Interviewer: The target is a yjgF family translation initiation inhibitor from Nectriaceae.

Target sequence: MSAKAVFSPDAPNPPPFLSQALAIGNPVFCSGQVAIDPKTGAMIGGSVGDRTKRIMLNLSAVLNAAGSSLDRIVKANIYLTNIKDFAEVNEARTCVGVAELPLGTDVEIECAASRGSRRRNNRGL

Starting minibinder sequence: QPFPLDEGVDTALRITIEVAPDPDDPDALRFAITVDLYWRDADGRVRHARATKTAVLPPDRSSATPEVELEGIPDDLPNVLPFRLSRSALQ

All structures and changes in binding here come from computation, not measurement.

First, the binder replacement I15Y: keep or toss?

Designer: Either; predicted binding is about the same, so the starting design stays as the reference. Position 15 sits in the binder's first strand, which pairs with a target strand. Like isoleucine, tyrosine makes a backbone hydrogen bond to the target's Ile78 and rests against Ile78 and Phe86, so there seems to be room for a ring.

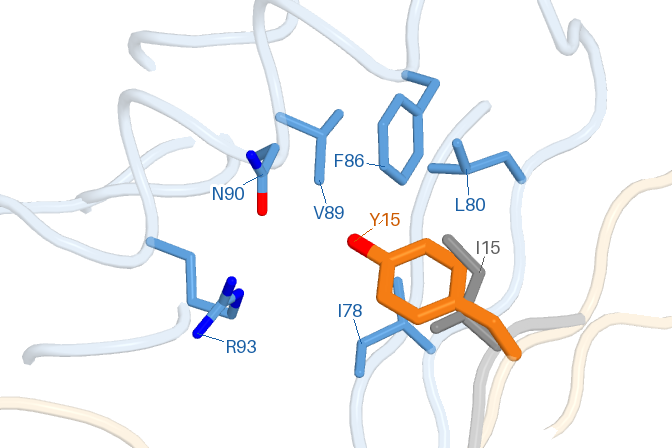
I15Y beside target Ile78, Leu80 and Phe86, with the old side chain gray, the new one orange and target residues blue. Here and below, any dashes link polar atoms that lie close in one sampled model; the text follows the consensus of the predictions, so the two can differ.

Interviewer: Weaker or stronger with L70I, D76S and F83H?

Designer: Neither, by prediction, and the reference stands. All three are in binder loops. Positions 70 and 76 hardly reach the target before or after, while histidine preserves Phe83's contact with the target's Phe86, plausibly because it too offers a flat ring.

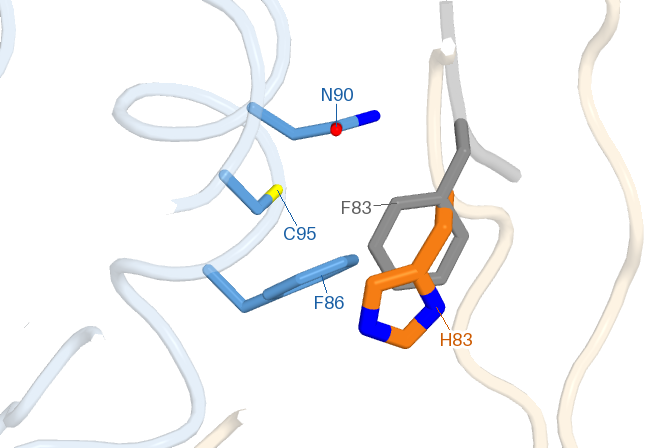
F83H with target Phe86, Asn90 and Cys95.

Interviewer: Summarise the binding consequence of I15V, L37R and A89S.

Designer: Reduced predicted binding, so they are dropped. The shorter Val15 still meets target Ile78 but no longer reaches Phe86. Arg37, in the second strand, puts a charge against the target's nonpolar Ile83. Loop residue Ser89 loses alanine's contact with target Leu70 and its backbone hydrogen bond to Arg93. Any of these could contribute.

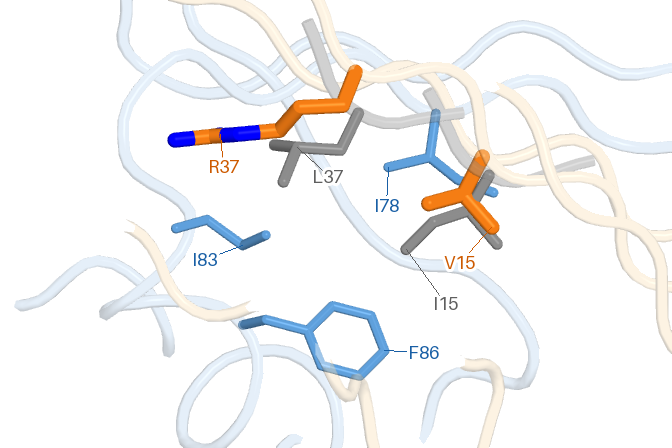
I15V and L37R with target Ile78, Ile83 and Phe86.

Interviewer: How is binding affected by T11N, I17D, E18W and S86W?

Designer: Very negatively in the prediction, and none is kept. No reliable bound arrangement emerges, so only the old contacts are known. Along the first strand, Thr11 and Ile17 hydrogen-bond to the backbone of target Thr81 and Ala76, and Glu18 forms a salt bridge with Lys75. Loop residue Ser86 bonds to target Arg93. Tryptophan cannot form that salt bridge and aspartate suits strands poorly, but the blame cannot be divided.

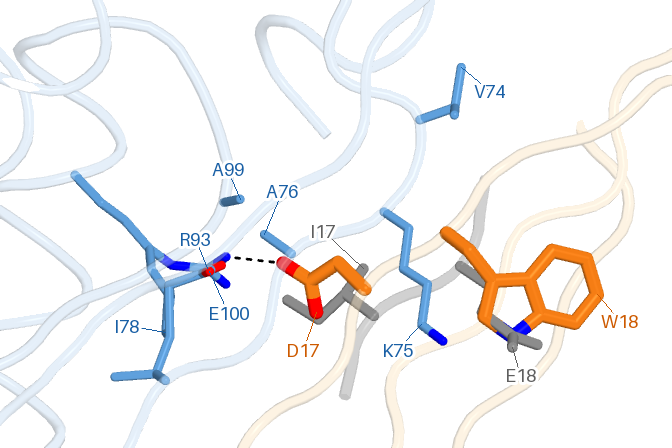
I17D and E18W near target Val74, Lys75 and Ala76.

Interviewer: How would you characterise the impact of I15S, I17P, E18N and L90E on the bound state?

Designer: It is predicted to be greatly destabilised, with no dependable placement, so the reference holds. Proline lacks the amide hydrogen used in strand pairing, and Asn18 has no charge for the target's Lys75. Ser15 and Glu90 also replace hydrophobic side chains; Leu90, in the binder's tail, normally lies against target Met56 and Leu70. These losses probably add up.

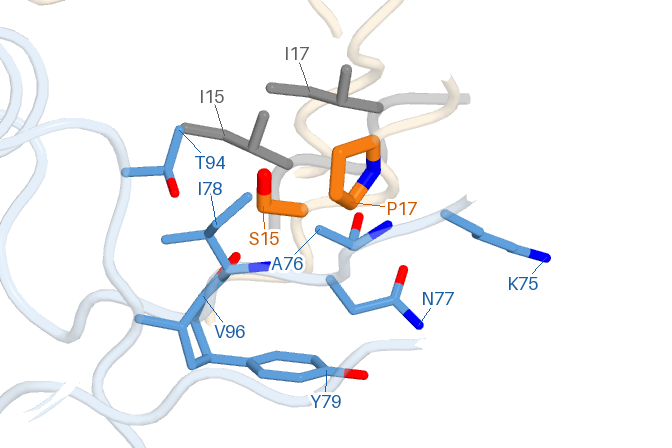
I15S and I17P, overlaid on the reference's pose, along target Lys75 to Tyr79.

Interviewer: P82Y, R87N and A89R: keep or toss?

Designer: Either; computed binding barely moves, and they are left behind. Tyr82, in the fifth strand, retains proline's backbone bond to target Asn90 but loses Phe86. Tail residues Asn87 and Arg89 make no lasting contact, and the binder's Pro78 and Leu90 lose theirs. The contacts don't explain why this costs so little.

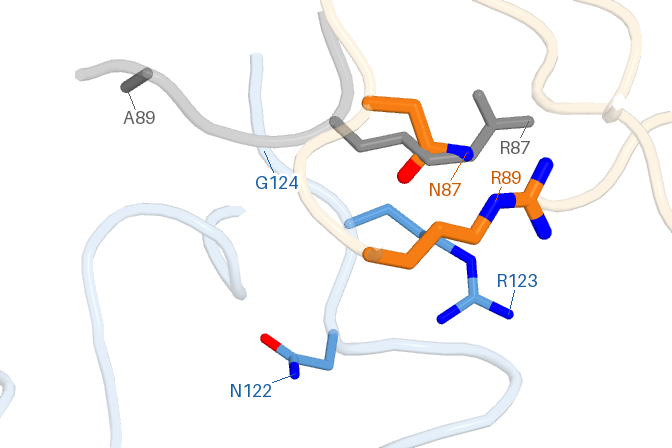
A89R and R87N near target Asn122, Arg123 and Gly124, with the old binder overlaid on the new pose.

Interviewer: Weaker or stronger with L85M, L90F and Q91M?

Designer: Stronger, as modelled, and this candidate becomes the reference. All three lie in the tail. Phe90 settles among the target's Met56, Ile73, Ala76, Ile78 and Arg93, with a backbone bond to Arg93. Met91 takes up target Leu70, while Met85 only grazes Arg93, as leucine does. Binder Arg84 gains a backbone bond to Arg93, though Leu13 and Ala89 each lose a contact. Burying the tail in this largely hydrophobic pocket probably helps, but no single replacement can be credited.

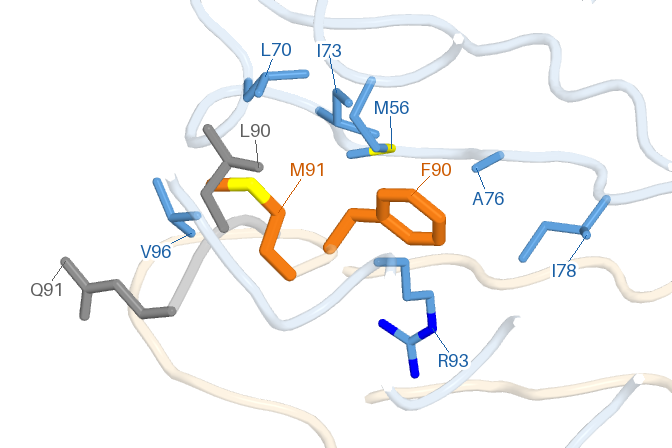
L90F and Q91M among target Met56, Leu70, Ile73, Ile78 and Arg93, with the old binder overlaid on the new pose.

Interviewer: Summarise the binding consequence of A12G, L13D, I17T and D76A.

Designer: Sharply reduced predicted binding, without a trustworthy complex, so they are discarded. In the reference, first-strand Leu13 pairs with the backbone of target Leu80 and nestles against Leu80 and Ile83, an unfriendly place for a charge. Gly12 may loosen the strand, and Thr17 is more polar than the isoleucine paired with target Ala76. Position 76 is peripheral, so I suspect the strand.

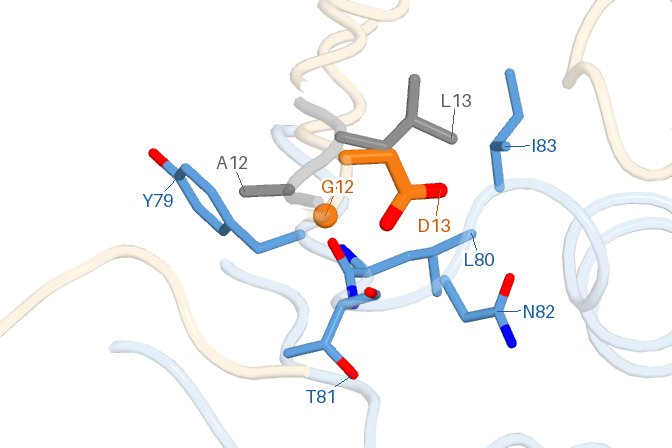
L13D and A12G, overlaid on the reference's pose, beside target Tyr79 to Ile83.

Interviewer: How is binding affected by R14K?

Designer: It isn't, really, in the prediction, and the reference is unchanged. Both long, positive side chains extend from the first strand onto the target's Tyr79. Lysine also touches Asn77, to no evident benefit.

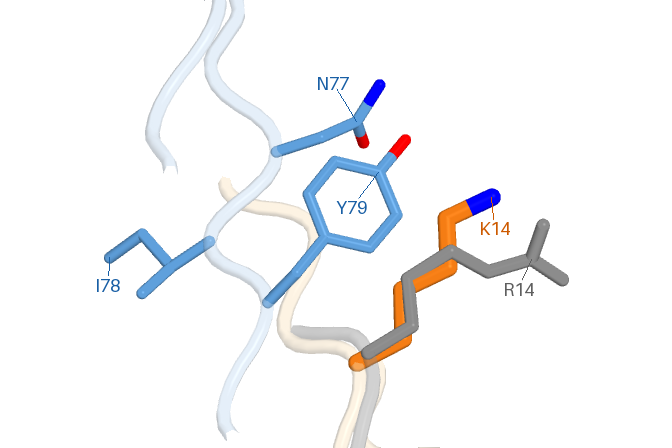
R14K with target Asn77, Ile78 and Tyr79.

Interviewer: What impact do A12P, L13F, L37M and M91Q have on the bound state?

Designer: It is predicted to be destabilised, so they go. Phe13 keeps leucine's contacts and adds target Phe86, while Met37 and Gln91 still touch Ile83 and Leu70, respectively. Pro12 remains marginal, but the bond from binder Thr11 to target Thr81 becomes backbone-to-backbone, and binder Leu81 loses Ile83. Proline or the bulkier Phe13 may distort the local fit.

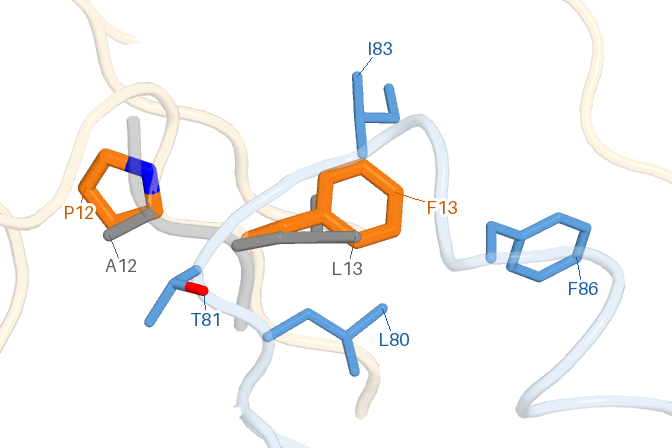
L13F and A12P with target Leu80, Thr81, Ile83 and Phe86.

Interviewer: E18Q, L77R, F83W and A89L: keep or toss?

Designer: Toss; predicted binding worsens. Trp83 spreads from target Phe86 to Ile78, Asn90 and Arg93, and Leu89 reaches Ile73 and bonds to Arg93. But neutral Gln18 forfeits the Lys75 salt bridge, and loop residue Arg77 brings charge to target Ile83. Binder Thr11 and Pro78 also lose their holds. The losses apparently outweigh the added surface.

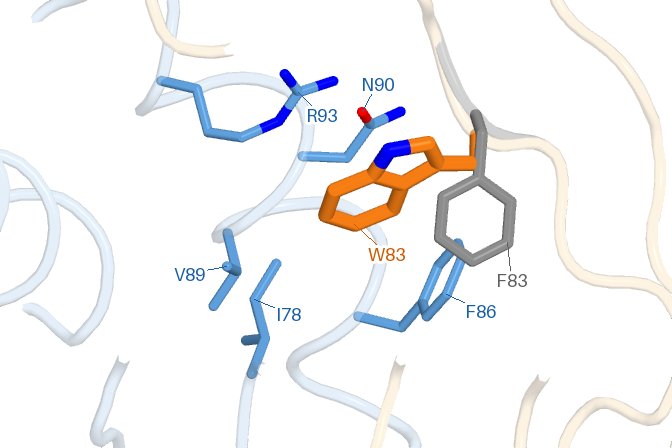
F83W with target Ile78, Phe86, Asn90 and Arg93.

Interviewer: Weaker or stronger with T11N alone?

Designer: Stronger, by prediction, making it the new reference. At the start of the first strand, threonine bonds to the backbone of target Thr81. Asparagine instead lies against Asn82 and bonds to the backbone of Ile83, and binder Leu13 regains target Phe86. The amide's longer reach probably suits this turn in the target. Its earlier appearance alongside three other replacements evidently masks that benefit.

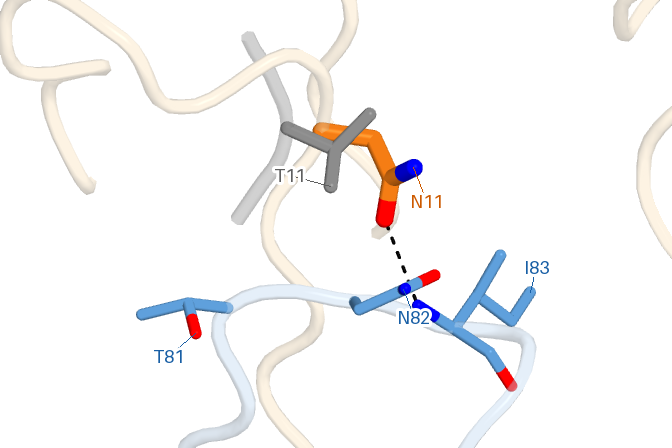
T11N with target Thr81, Asn82 and Ile83.

Interviewer: Summarise the binding consequence of R14F, V19I and L81M.

Designer: Essentially unaltered predicted binding, so none is adopted. Phe14 still covers target Tyr79, although the binder's Phe3 loses it. Ile19, further along the strand, keeps its backbone bond to target Val74 and adds side-chain contact. Fifth-strand Met81 meets target Ile83 and Phe86 just as leucine does.

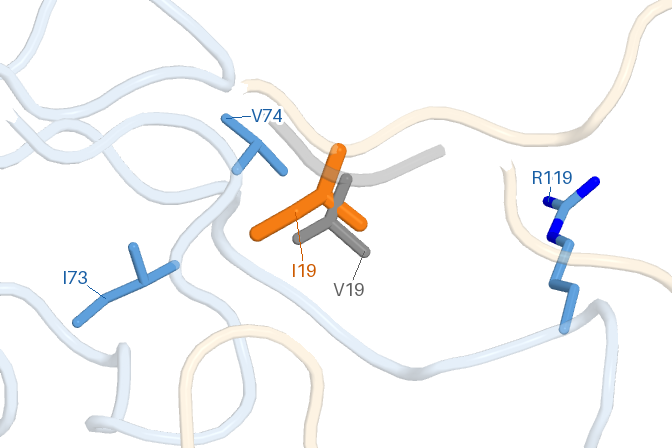
V19I with target Ile73, Val74 and Arg119.

Interviewer: How is binding affected by I15L, L70I, L81F and R87M?

Designer: Negatively, as computed, so the reference remains. Leu15 keeps its backbone bond and touches target Ile78 and Phe86, Phe81 retains Ile83 and Phe86, and Ile70 and Met87 stay clear. Binder Leu77 loses target Ile83, but other contacts appear. Altered shapes may crowd that patch, though the contacts give no clear explanation.

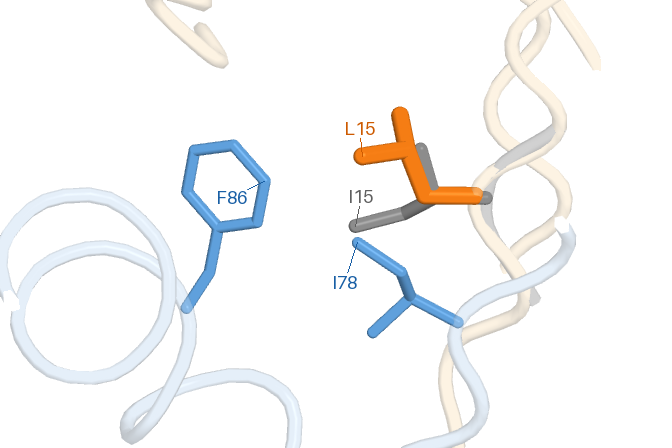
I15L with target Ile78 and Phe86.

Interviewer: How would you characterise the impact of S88A on the bound state?

Designer: It is predicted to be much the same, and serine stays. In the tail, Ser88 only brushes the target's Leu70 and Asp71. Alanine sits more closely against Asp71, suggesting that the hydroxyl contributes little here.

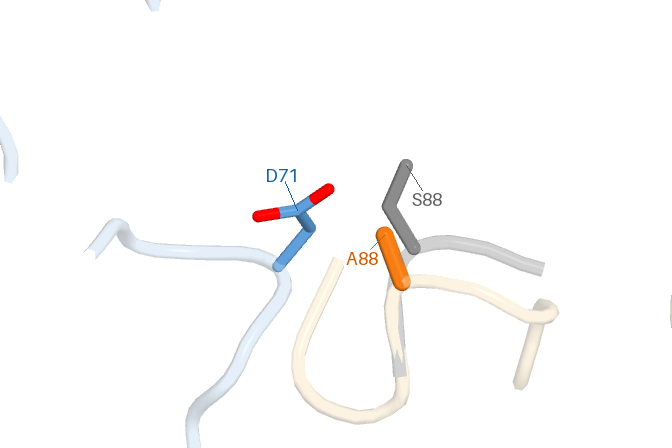
S88A with target Asp71.

Interviewer: F3P, A12T, R14K and F90L: keep or toss?

Designer: Keep; predicted binding improves. Pro3, in the opening loop, gives up target Tyr79, which Lys14 still covers, and Thr12 remains at the margin. Leu90 occupies the same target pocket as phenylalanine, keeping the backbone bond to Arg93 and trading side-chain contact there for Ile109. So the pocket seems not to need a ring. Binder Arg87 also gains a salt bridge with target Asp71, and Asn11 now rests on Ile83. R14K makes little difference when tried alone, and the others are not separated.

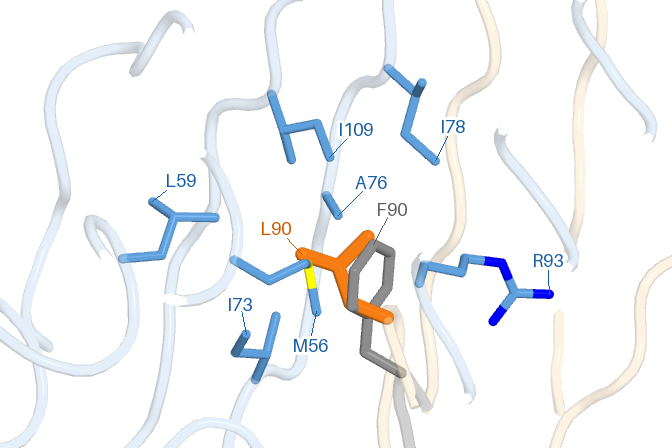
F90L among target Met56, Ile73, Ala76, Ile78, Arg93 and Ile109.

Interviewer: Which design comes out best overall?

Designer: That one, with predicted binding far better than the start. It carries F3P, T11N, A12T, R14K, L85M and Q91M, with leucine restored at position 90.

Final sequence: QPPPLDEGVDNTLKITIEVAPDPDDPDALRFAITVDLYWRDADGRVRHARATKTAVLPPDRSSATPEVELEGIPDDLPNVLPFRMSRSALM

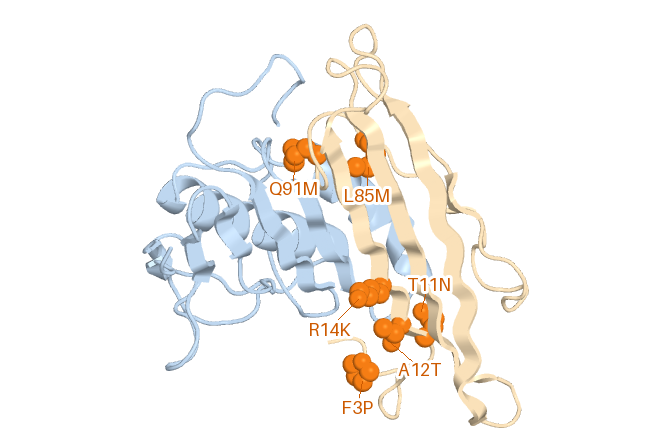
The whole final complex, with the target pale blue, the binder pale orange and side chains that differ from the start as orange spheres.

Interviewer: What does this target want from a binder?

Designer: The predictions favor a strand whose positions 13, 15, 17 and 19 pair with the backbone of target Leu80, Ile78, Ala76 and Val74. Hydrophobic Leu13 and Ile15, with tyrosine tolerated at 15, join binder residues 37, 77, 78, 81 and 83 around the target's Ile83 and Phe86. Binder position 11 prefers asparagine to threonine, 14 accepts a long or aromatic side chain against target Tyr79, and Glu18 complements Lys75.

They also favor a tail that buries leucine or phenylalanine at position 90 near target Met56, Ile73 and Ile78, with Met91 on Leu70 and Arg87 facing Asp71.

They disfavor proline or glycine in the pairing strand, polar side chains at 13, 15 or 17, charges against target Ile83, and loss of the acid at 18, although those warnings all come from combined replacements. Extra contacts alone do not ensure better predicted binding.